A binder at this site had to cover leucine and aromatic side chains on neighbouring helices while accommodating the polar and charged groups among them. The target was a Lachnospiraceae protein containing the C-terminal domain of sporulation initiation factor Spo0A, and the binder was a 70-residue minibinder. All structures and binding effects were computed, not measured, and may be mistaken.

Target sequence: METEIYFLLHSLGIGAKYRGFRYLAYGIALCMEDEDYLLRVSKTLYPKIAQTFQVSSSCVERDIRTAISVCWTRGNRDLLFSLSVHPVLTKPTNSEFFDILSSYIKYYRAFPACRQEA

Starting binder sequence: SIARYAALKAREQHPDAFREHMREGGGRGKTENMILYYFVAWLLQQGILTKEELAQLIEEGDAEDARKAQ

In silico complex, binder last:
Amino acid sequence: METEIYFLLHSLGIGAKYRGFRYLAYGIALCMEDEDYLLRVSKTLYPKIAQTFQVSSSCVERDIRTAISVCWTRGNRDLLFSLSVHPVLTKPTNSEFFDILSSYIKYYRAFPACRQEA
Amino acid sequence: SIARYAALKAREQHPDAFREHMREGGGRGKTENMILYYFVAWLLQQGILTKEELAQLIEEGDAEDARKAQ
Repeated sequence: METEIYFLLHSLGIGAKYRGFRYLAYGIALCMEDEDYLLRVSKTLYPKIAQTFQVSSSCVERDIRTAISVCWTRGNRDLLFSLSVHPVLTKPTNSEFFDILSSYIKYYRAFPACRQEA
Repeated sequence: SIARYAALKAREQHPDAFREHMREGGGRGKTENMILYYFVAWLLQQGILTKEELAQLIEEGDAEDARKAQ
């Protein structure tokens, strides 16, 4: 599970040197197990990540936002676009980014090779 | 990059699988980085590449990057 997420984040240009890398990897895994995290990321997801890594929720939010900016400005935007079933016209918010990646991996596991049908 | 190294090694290890992936439209309208990502994802899905093998390839890529920095 985490290896697949790690490979995806690396493929998007988000390297492990970014503090947000591990927050994203853990957060994506959480969202795959419980989609309710996506409903209220600031009240549920960020505190859970923050507790695990012993940092503040504000730090989690900021470092994730920085990592997403890395993907958007210097990474593989075309790969990101291909992962989403909806058009990605502007830099995604933190919650949108979690939704795109967790949905892709969850969908990929459930329906192998059906990406082009969606 | 680490992802690029791992994907290229996986392609080297499974050349027939790569040709099959490309024949099924794996490369149509895609950049090289998209092709490499989706190929590795497909290998995992088929059980041709294990998660442990991918983790090893990622580790090798990290070590290779460190060697190039010297």

In the starting model, binder helix 3 lay across target F7, L8, S11, L79 and Y104, with helix 1 beside target H10 and helix 4 against target T3 and F7. Each mutant was made by editing the current lead, the best binder up to that point.

The first mutant, I2Q+A55S+I58F, changed residues that respectively rested on target H10, grazed target T3 and lay against target F7. Once these edits were introduced, the predicted interaction weakened greatly. No reliable bound arrangement emerged, so contacts could not explain the loss, although added polarity at position 2 or crowding at 58 may have contributed.

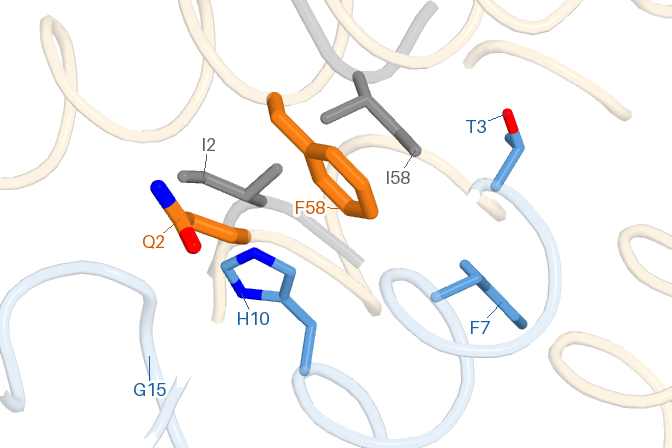
Binder edits I58F and I2Q with target T3, F7, H10 and G15; old side chains are gray, new ones orange and target residues blue. Dashes in these pictures mark polar contacts in a single prediction; a bond that most other predictions lack is treated as absent in the text.

D62E lengthened an acidic side chain in helix 4 that had no stable target contact. The binder bearing it was predicted to stick better than the starting design and became the current lead. E62 only brushed target H10, and binder Y38 lost its hydrogen bond to the backbone of target S82. The extra methylene may have let the carboxylate approach the histidine, but so marginal a contact did not clearly explain the gain.

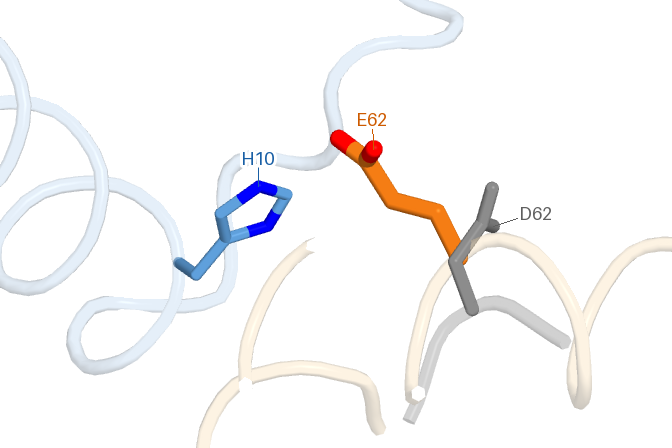
Binder edit D62E with target H10.

Y37E+Y38I+V40T altered helix 3. Binder Y37 had contacted target F7, L8, S11, L79 and Y104, hydrogen-bonding to the last; Y38 had contacted target L79, S82 and Y104, hydrogen-bonding to S82; and V40 had touched target F7. The computed effect was a much looser hold, with no dependable placement of the binder. Removing two rings and bringing a carboxylate to a largely nonpolar surface were plausible causes, though the edits were not separated.

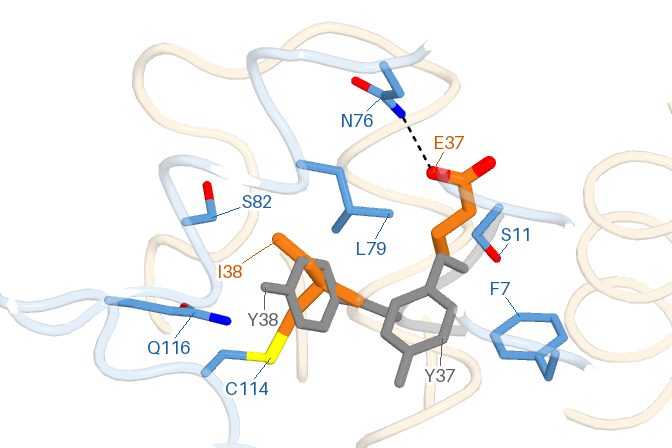
Binder edits Y37E and Y38I, with target residues including F7, S11, L79 and S82.

Y37F removed only the hydroxyl through which binder Y37 bonded to target Y104. Next to the current lead, this variant was predicted to bind about equally well, and it was not adopted. F37 kept the tyrosine's packing partners and added target L83, while binder T31 lost contact with target D78. The ring therefore seemed to matter more than the hydrogen bond.

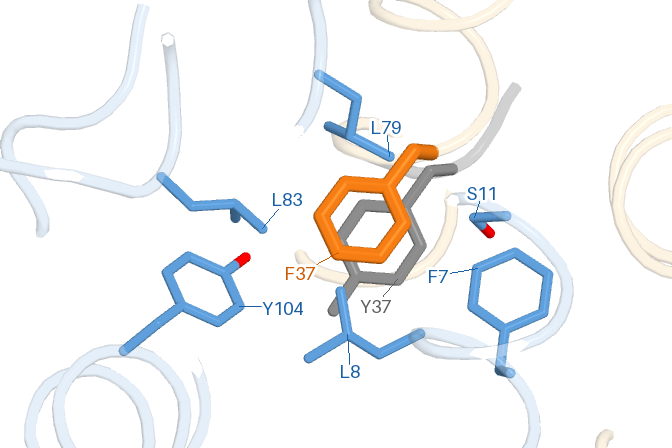
Binder edit Y37F with target F7, L8, S11, L79, L83 and Y104.

Y37V replaced the same ring, which spanned target F7, L79 and Y104, with a short, branched side chain. With valine in place, the modelled target was engaged far worse than by the current lead. V37 reached only target F7 and L79, giving up L8, S11 and Y104. Hydrophobicity was apparently insufficient without the reach and flat face of a ring.

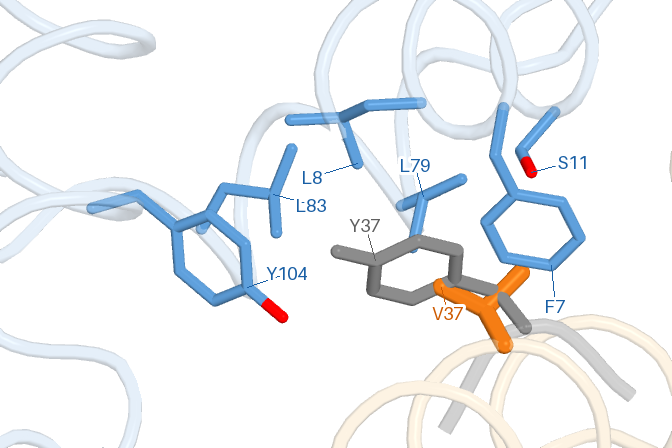
Binder edit Y37V with target F7, L8, S11, L79, L83 and Y104.

Y37H+Y38R+I58M exchanged both tyrosines lying on target L79 and Y104, along with an isoleucine on target F7. The variant's predicted binding underperformed the current lead. H37 retained much of the packing and hydrogen-bonded to target S11 and Y104, and M58 touched target Y6 and F7. R38 hydrogen-bonded to target S82 but lost the tyrosine's packing, suggesting that polar bonds did not repay the loss of nonpolar coverage.

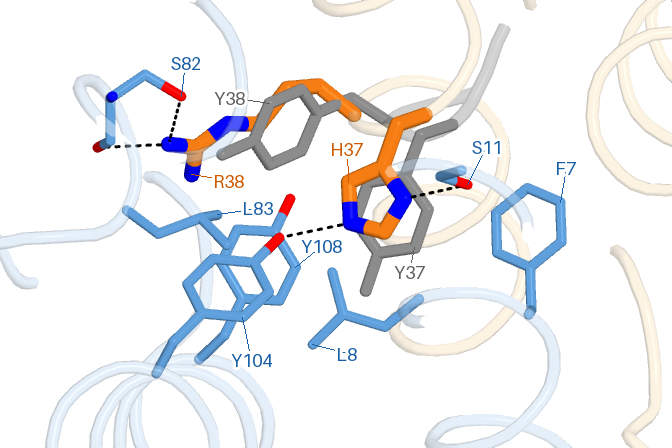
Binder edits Y37H and Y38R, with target residues including F7, S11, S82 and Y104.

I2V+W42Y shortened the helix 1 residue on target H10 and swapped a helix 3 aromatic that had no persistent target contact in the current lead. Once the pair was introduced, the computed interaction strengthened, and both edits were carried forward. V2 still rested on target H10, and Y42 found no lasting partner. The contacts neither explained the improvement nor showed which edit produced it.

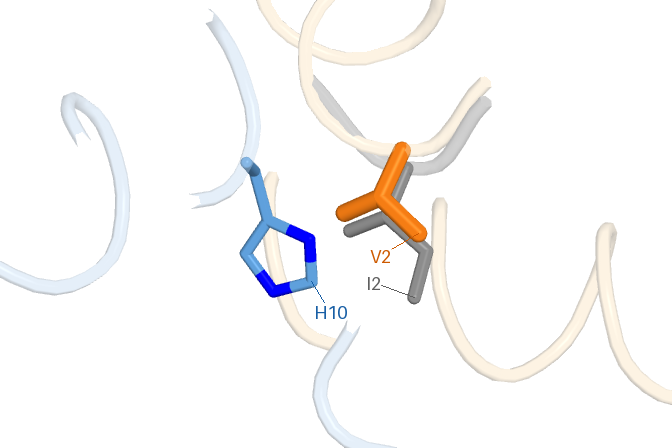
Binder edit I2V with target H10.

G29L+Y37F+Y42W replaced a loop glycine, removed the hydroxyl bonded to target Y104 and restored the tryptophan; neither G29 nor Y42 had consistently touched the target. The binder bearing these edits was expected to stick better than the current lead and took its place. L29 grazed target P112 and Q116, F37 added target L83, and W42 brushed target A110. Elsewhere, binder K30 formed a salt bridge with target D78, and binder Y38 gained contact with target A110. Since Y37F alone had been neutral in an earlier lead, leucine may have helped by restricting the loop beside K30, but no mutant isolated that edit.

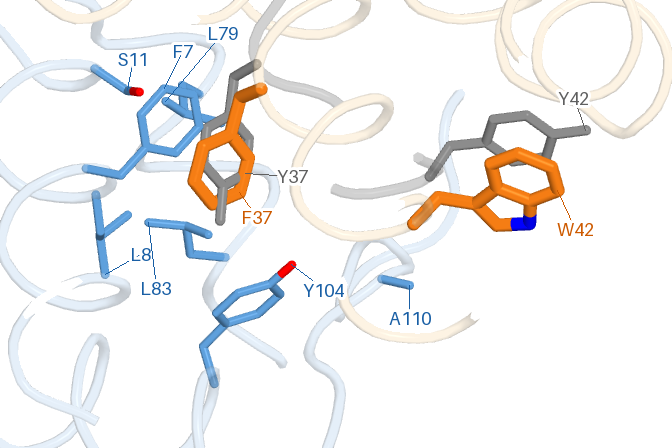
Binder edits Y37F and Y42W, with target residues including F7, L83, Y104 and A110.

In M34E+Y38R+I58M, the replaced methionine had lain on target D78 and L79 and the isoleucine on target F7, while the tyrosine by now covered target L79, S82, Y104, A110, F111 and P112. The predicted result was a far looser grip. E34 made only glancing contacts, R38 hydrogen-bonded to target S82 without the ring's packing, and binder K30 lost its salt bridge. M58 spread over target Y6, F7 and H10. Lost aromatic coverage and an acid near target D78 probably outweighed any benefit.

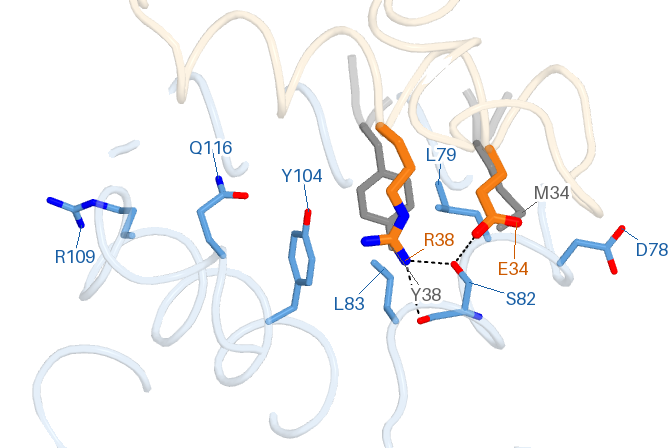
Binder edits Y38R and M34E, with target residues including D78, L79, S82 and Y104.

V2Y+L54S enlarged the side chain on target H10 and put a small polar residue where helix 4 met target T3 and F7. Beside the current lead, the variant was predicted to bind far worse. Its placement was too uncertain for contacts to be assigned. Tyrosine may have been too bulky, or serine may have left the target's F7 ring partly uncovered.

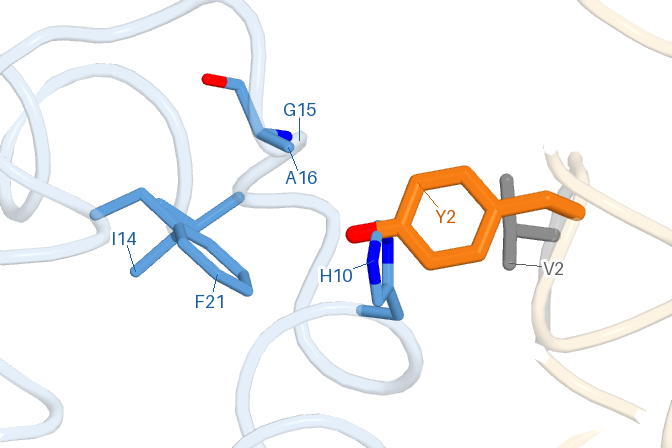
Binder edit V2Y laid onto the earlier design's pose, with target H10, I14, G15, A16 and F21.

M34D+Y38R introduced charges in place of the methionine on target D78 and L79 and the tyrosine extending from target L79 to P112. With both in place, computed engagement was much poorer than for the current lead. D34 hydrogen-bonded to target N76 but sat near the like charge of target D78, which lost its contacts with binder K30 and T31. R38 kept only a hydrogen bond to target S82. Repulsion and lost packing were both likely contributors.

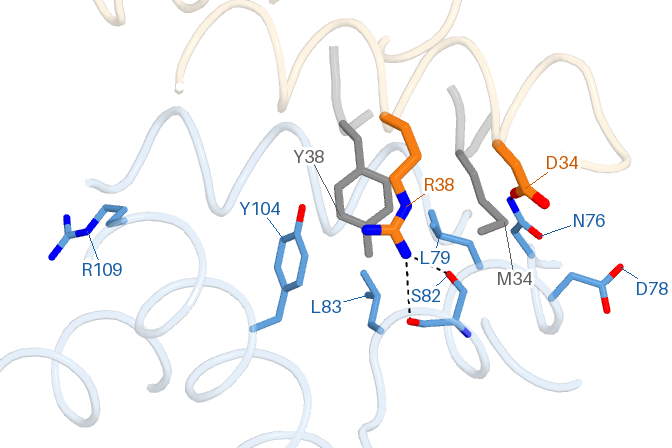
Binder edits Y38R and M34D, with target residues including N76, D78, L79 and S82.

K30T+L54M+A55E changed the loop lysine paired with target D78, the leucine on target T3 and F7, and the alanine skimming target T3. Modelled binding fell far short of the current lead. T30 had no stable partner, and M54 retained only target F7, while E55 settled against target T3. Losing the salt bridge and the leucine's fit could each have been costly.

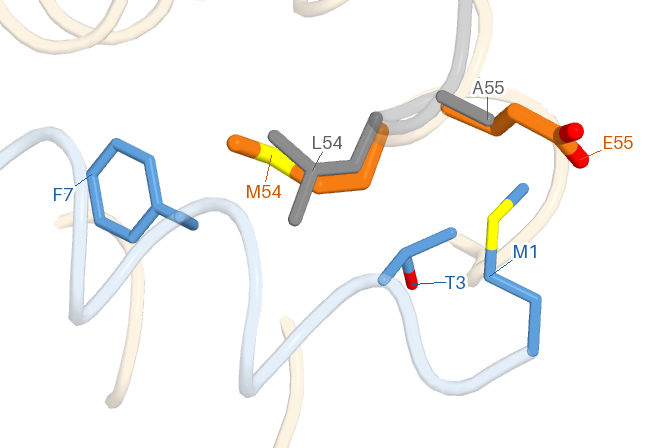
Binder edits L54M and A55E with target M1, T3 and F7.

L44R placed a positive charge on helix 3 where leucine had scarcely reached target E4. After this edit, the predicted interaction persisted essentially unaltered, and the current lead was retained. R44 formed a salt bridge with target E4 and leaned on target Y108. The cost of desolvating the charges and ordering a flexible side chain may have offset these contacts.

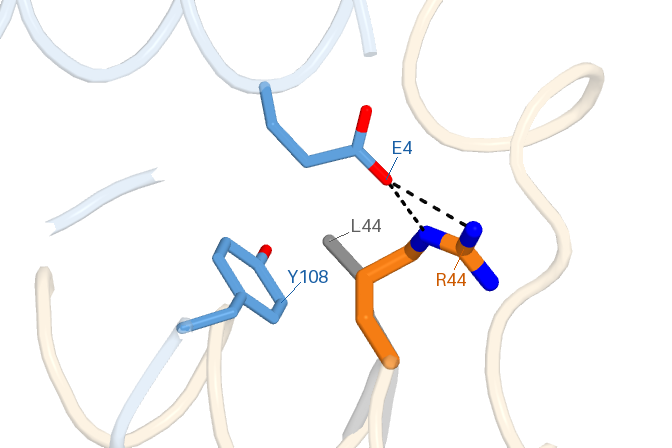
Binder edit L44R with target E4 and Y108.

A41W+L54F put aromatic rings in place of the helix 3 alanine on target A110 and the leucine on target T3 and F7. Compared with the current lead, the variant was computed to bind far worse. Yet W41 contacted target E4, Y104 and Y108, with a backbone hydrogen bond to Y108, and F54 added target E4. Binder T31 and Q45 lost target D78 and A110, respectively. The extra bulk may have disturbed the fit, although the contacts alone did not account for so large a loss.

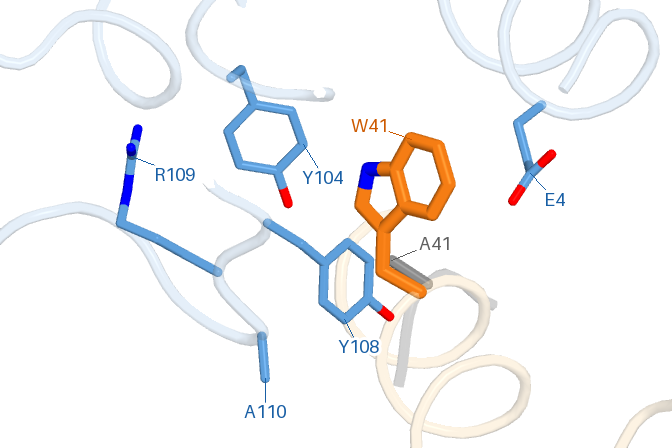
Binder edit A41W with target E4, Y104, Y108, R109 and A110.

Y38E+L44S+E62D replaced the broadly packed tyrosine bonded to target S82, the leucine grazing target E4, and the glutamate at the edge of target H10 and A16. The binder bearing them was predicted to stick much less well than the current lead, and no trustworthy complex was obtained. A carboxylate facing target L79 and Y104 was a plausible liability, and E62D also reversed an earlier favorable edit.

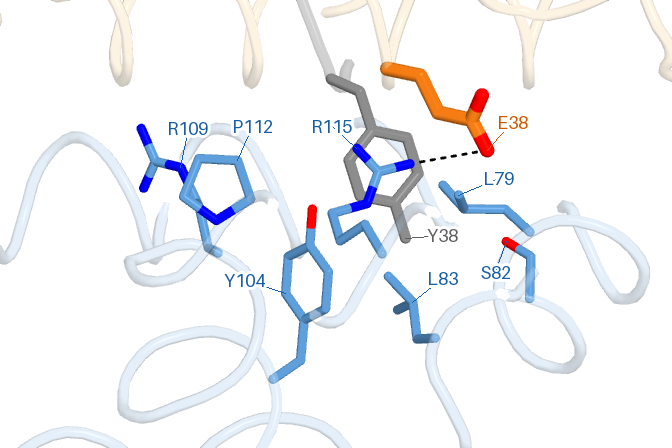
Binder edit Y38E, with target residues including L79, S82, Y104 and P112.

N33A+F37H+Y38L changed the helix 3 asparagine on target N76 and both rings over target L79 and Y104. The expected effect was a far looser hold. A33 still touched target N76, and H37 hydrogen-bonded to target S11 and Y104 but no longer packed against target L83 or Y104. L38 merely skimmed target Y104. Reduced aromatic coverage again seemed the likeliest cause.

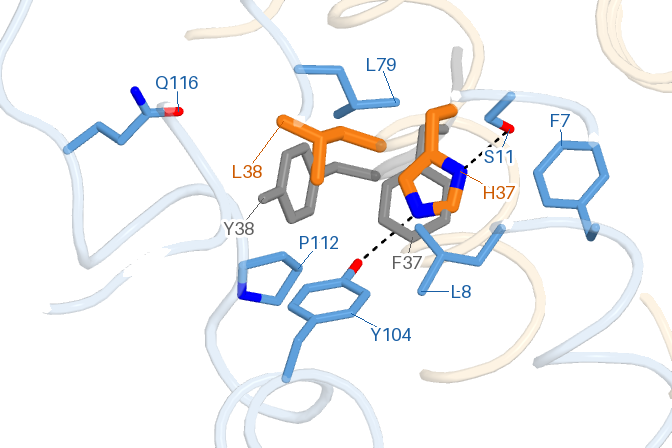
Binder edits F37H and Y38L, with target residues including F7, S11, L79 and Y104.

The best design overall was the lead obtained with G29L+Y37F+Y42W. It differed from the start by I2V+G29L+Y37F+D62E, position 42 having returned to tryptophan, and was predicted to bind far better, with a confidently modelled interface.

Final binder sequence: SVARYAALKAREQHPDAFREHMREGGGRLKTENMILFYFVAWLLQQGILTKEELAQLIEEGEAEDARKAQ

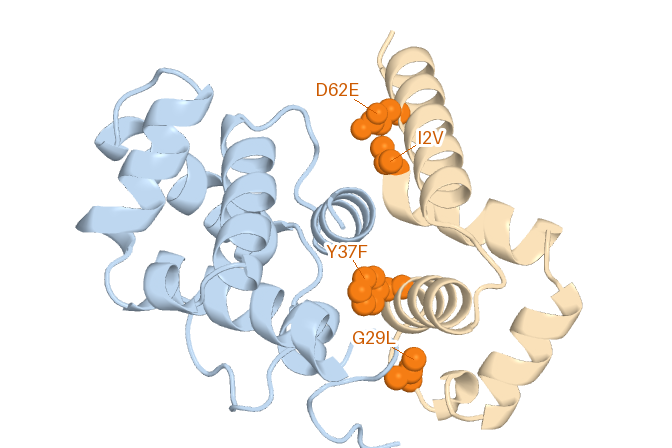
The whole final complex, with the target pale blue, the binder pale orange and side chains that differ from the start as orange spheres.

The predictions favored an interface built on two adjacent aromatic residues in binder helix 3: phenylalanine or tyrosine at 37, over target F7, L8, S11, L79 and Y104, and tyrosine at 38, combining broad packing with a hydrogen bond to target S82. Binder A3, V40, L54 and I58 surrounded target F7 with aliphatic side chains, while binder K30, T31 and M34 met target D78 with a positive charge and neutral packing. Near target H10, glutamate was preferred to aspartate at binder position 62; V2 and L29 were supported only in combination with other edits.

The predictions disfavored a small side chain at 37. They also disfavored every combination that replaced Y38 or L54, placed an acid at 34 or put tryptophan at 41, although these effects were not isolated. Additional hydrogen bonds or salt bridges did not by themselves ensure better predicted binding, and the favored binders all kept the aromatic pair intact.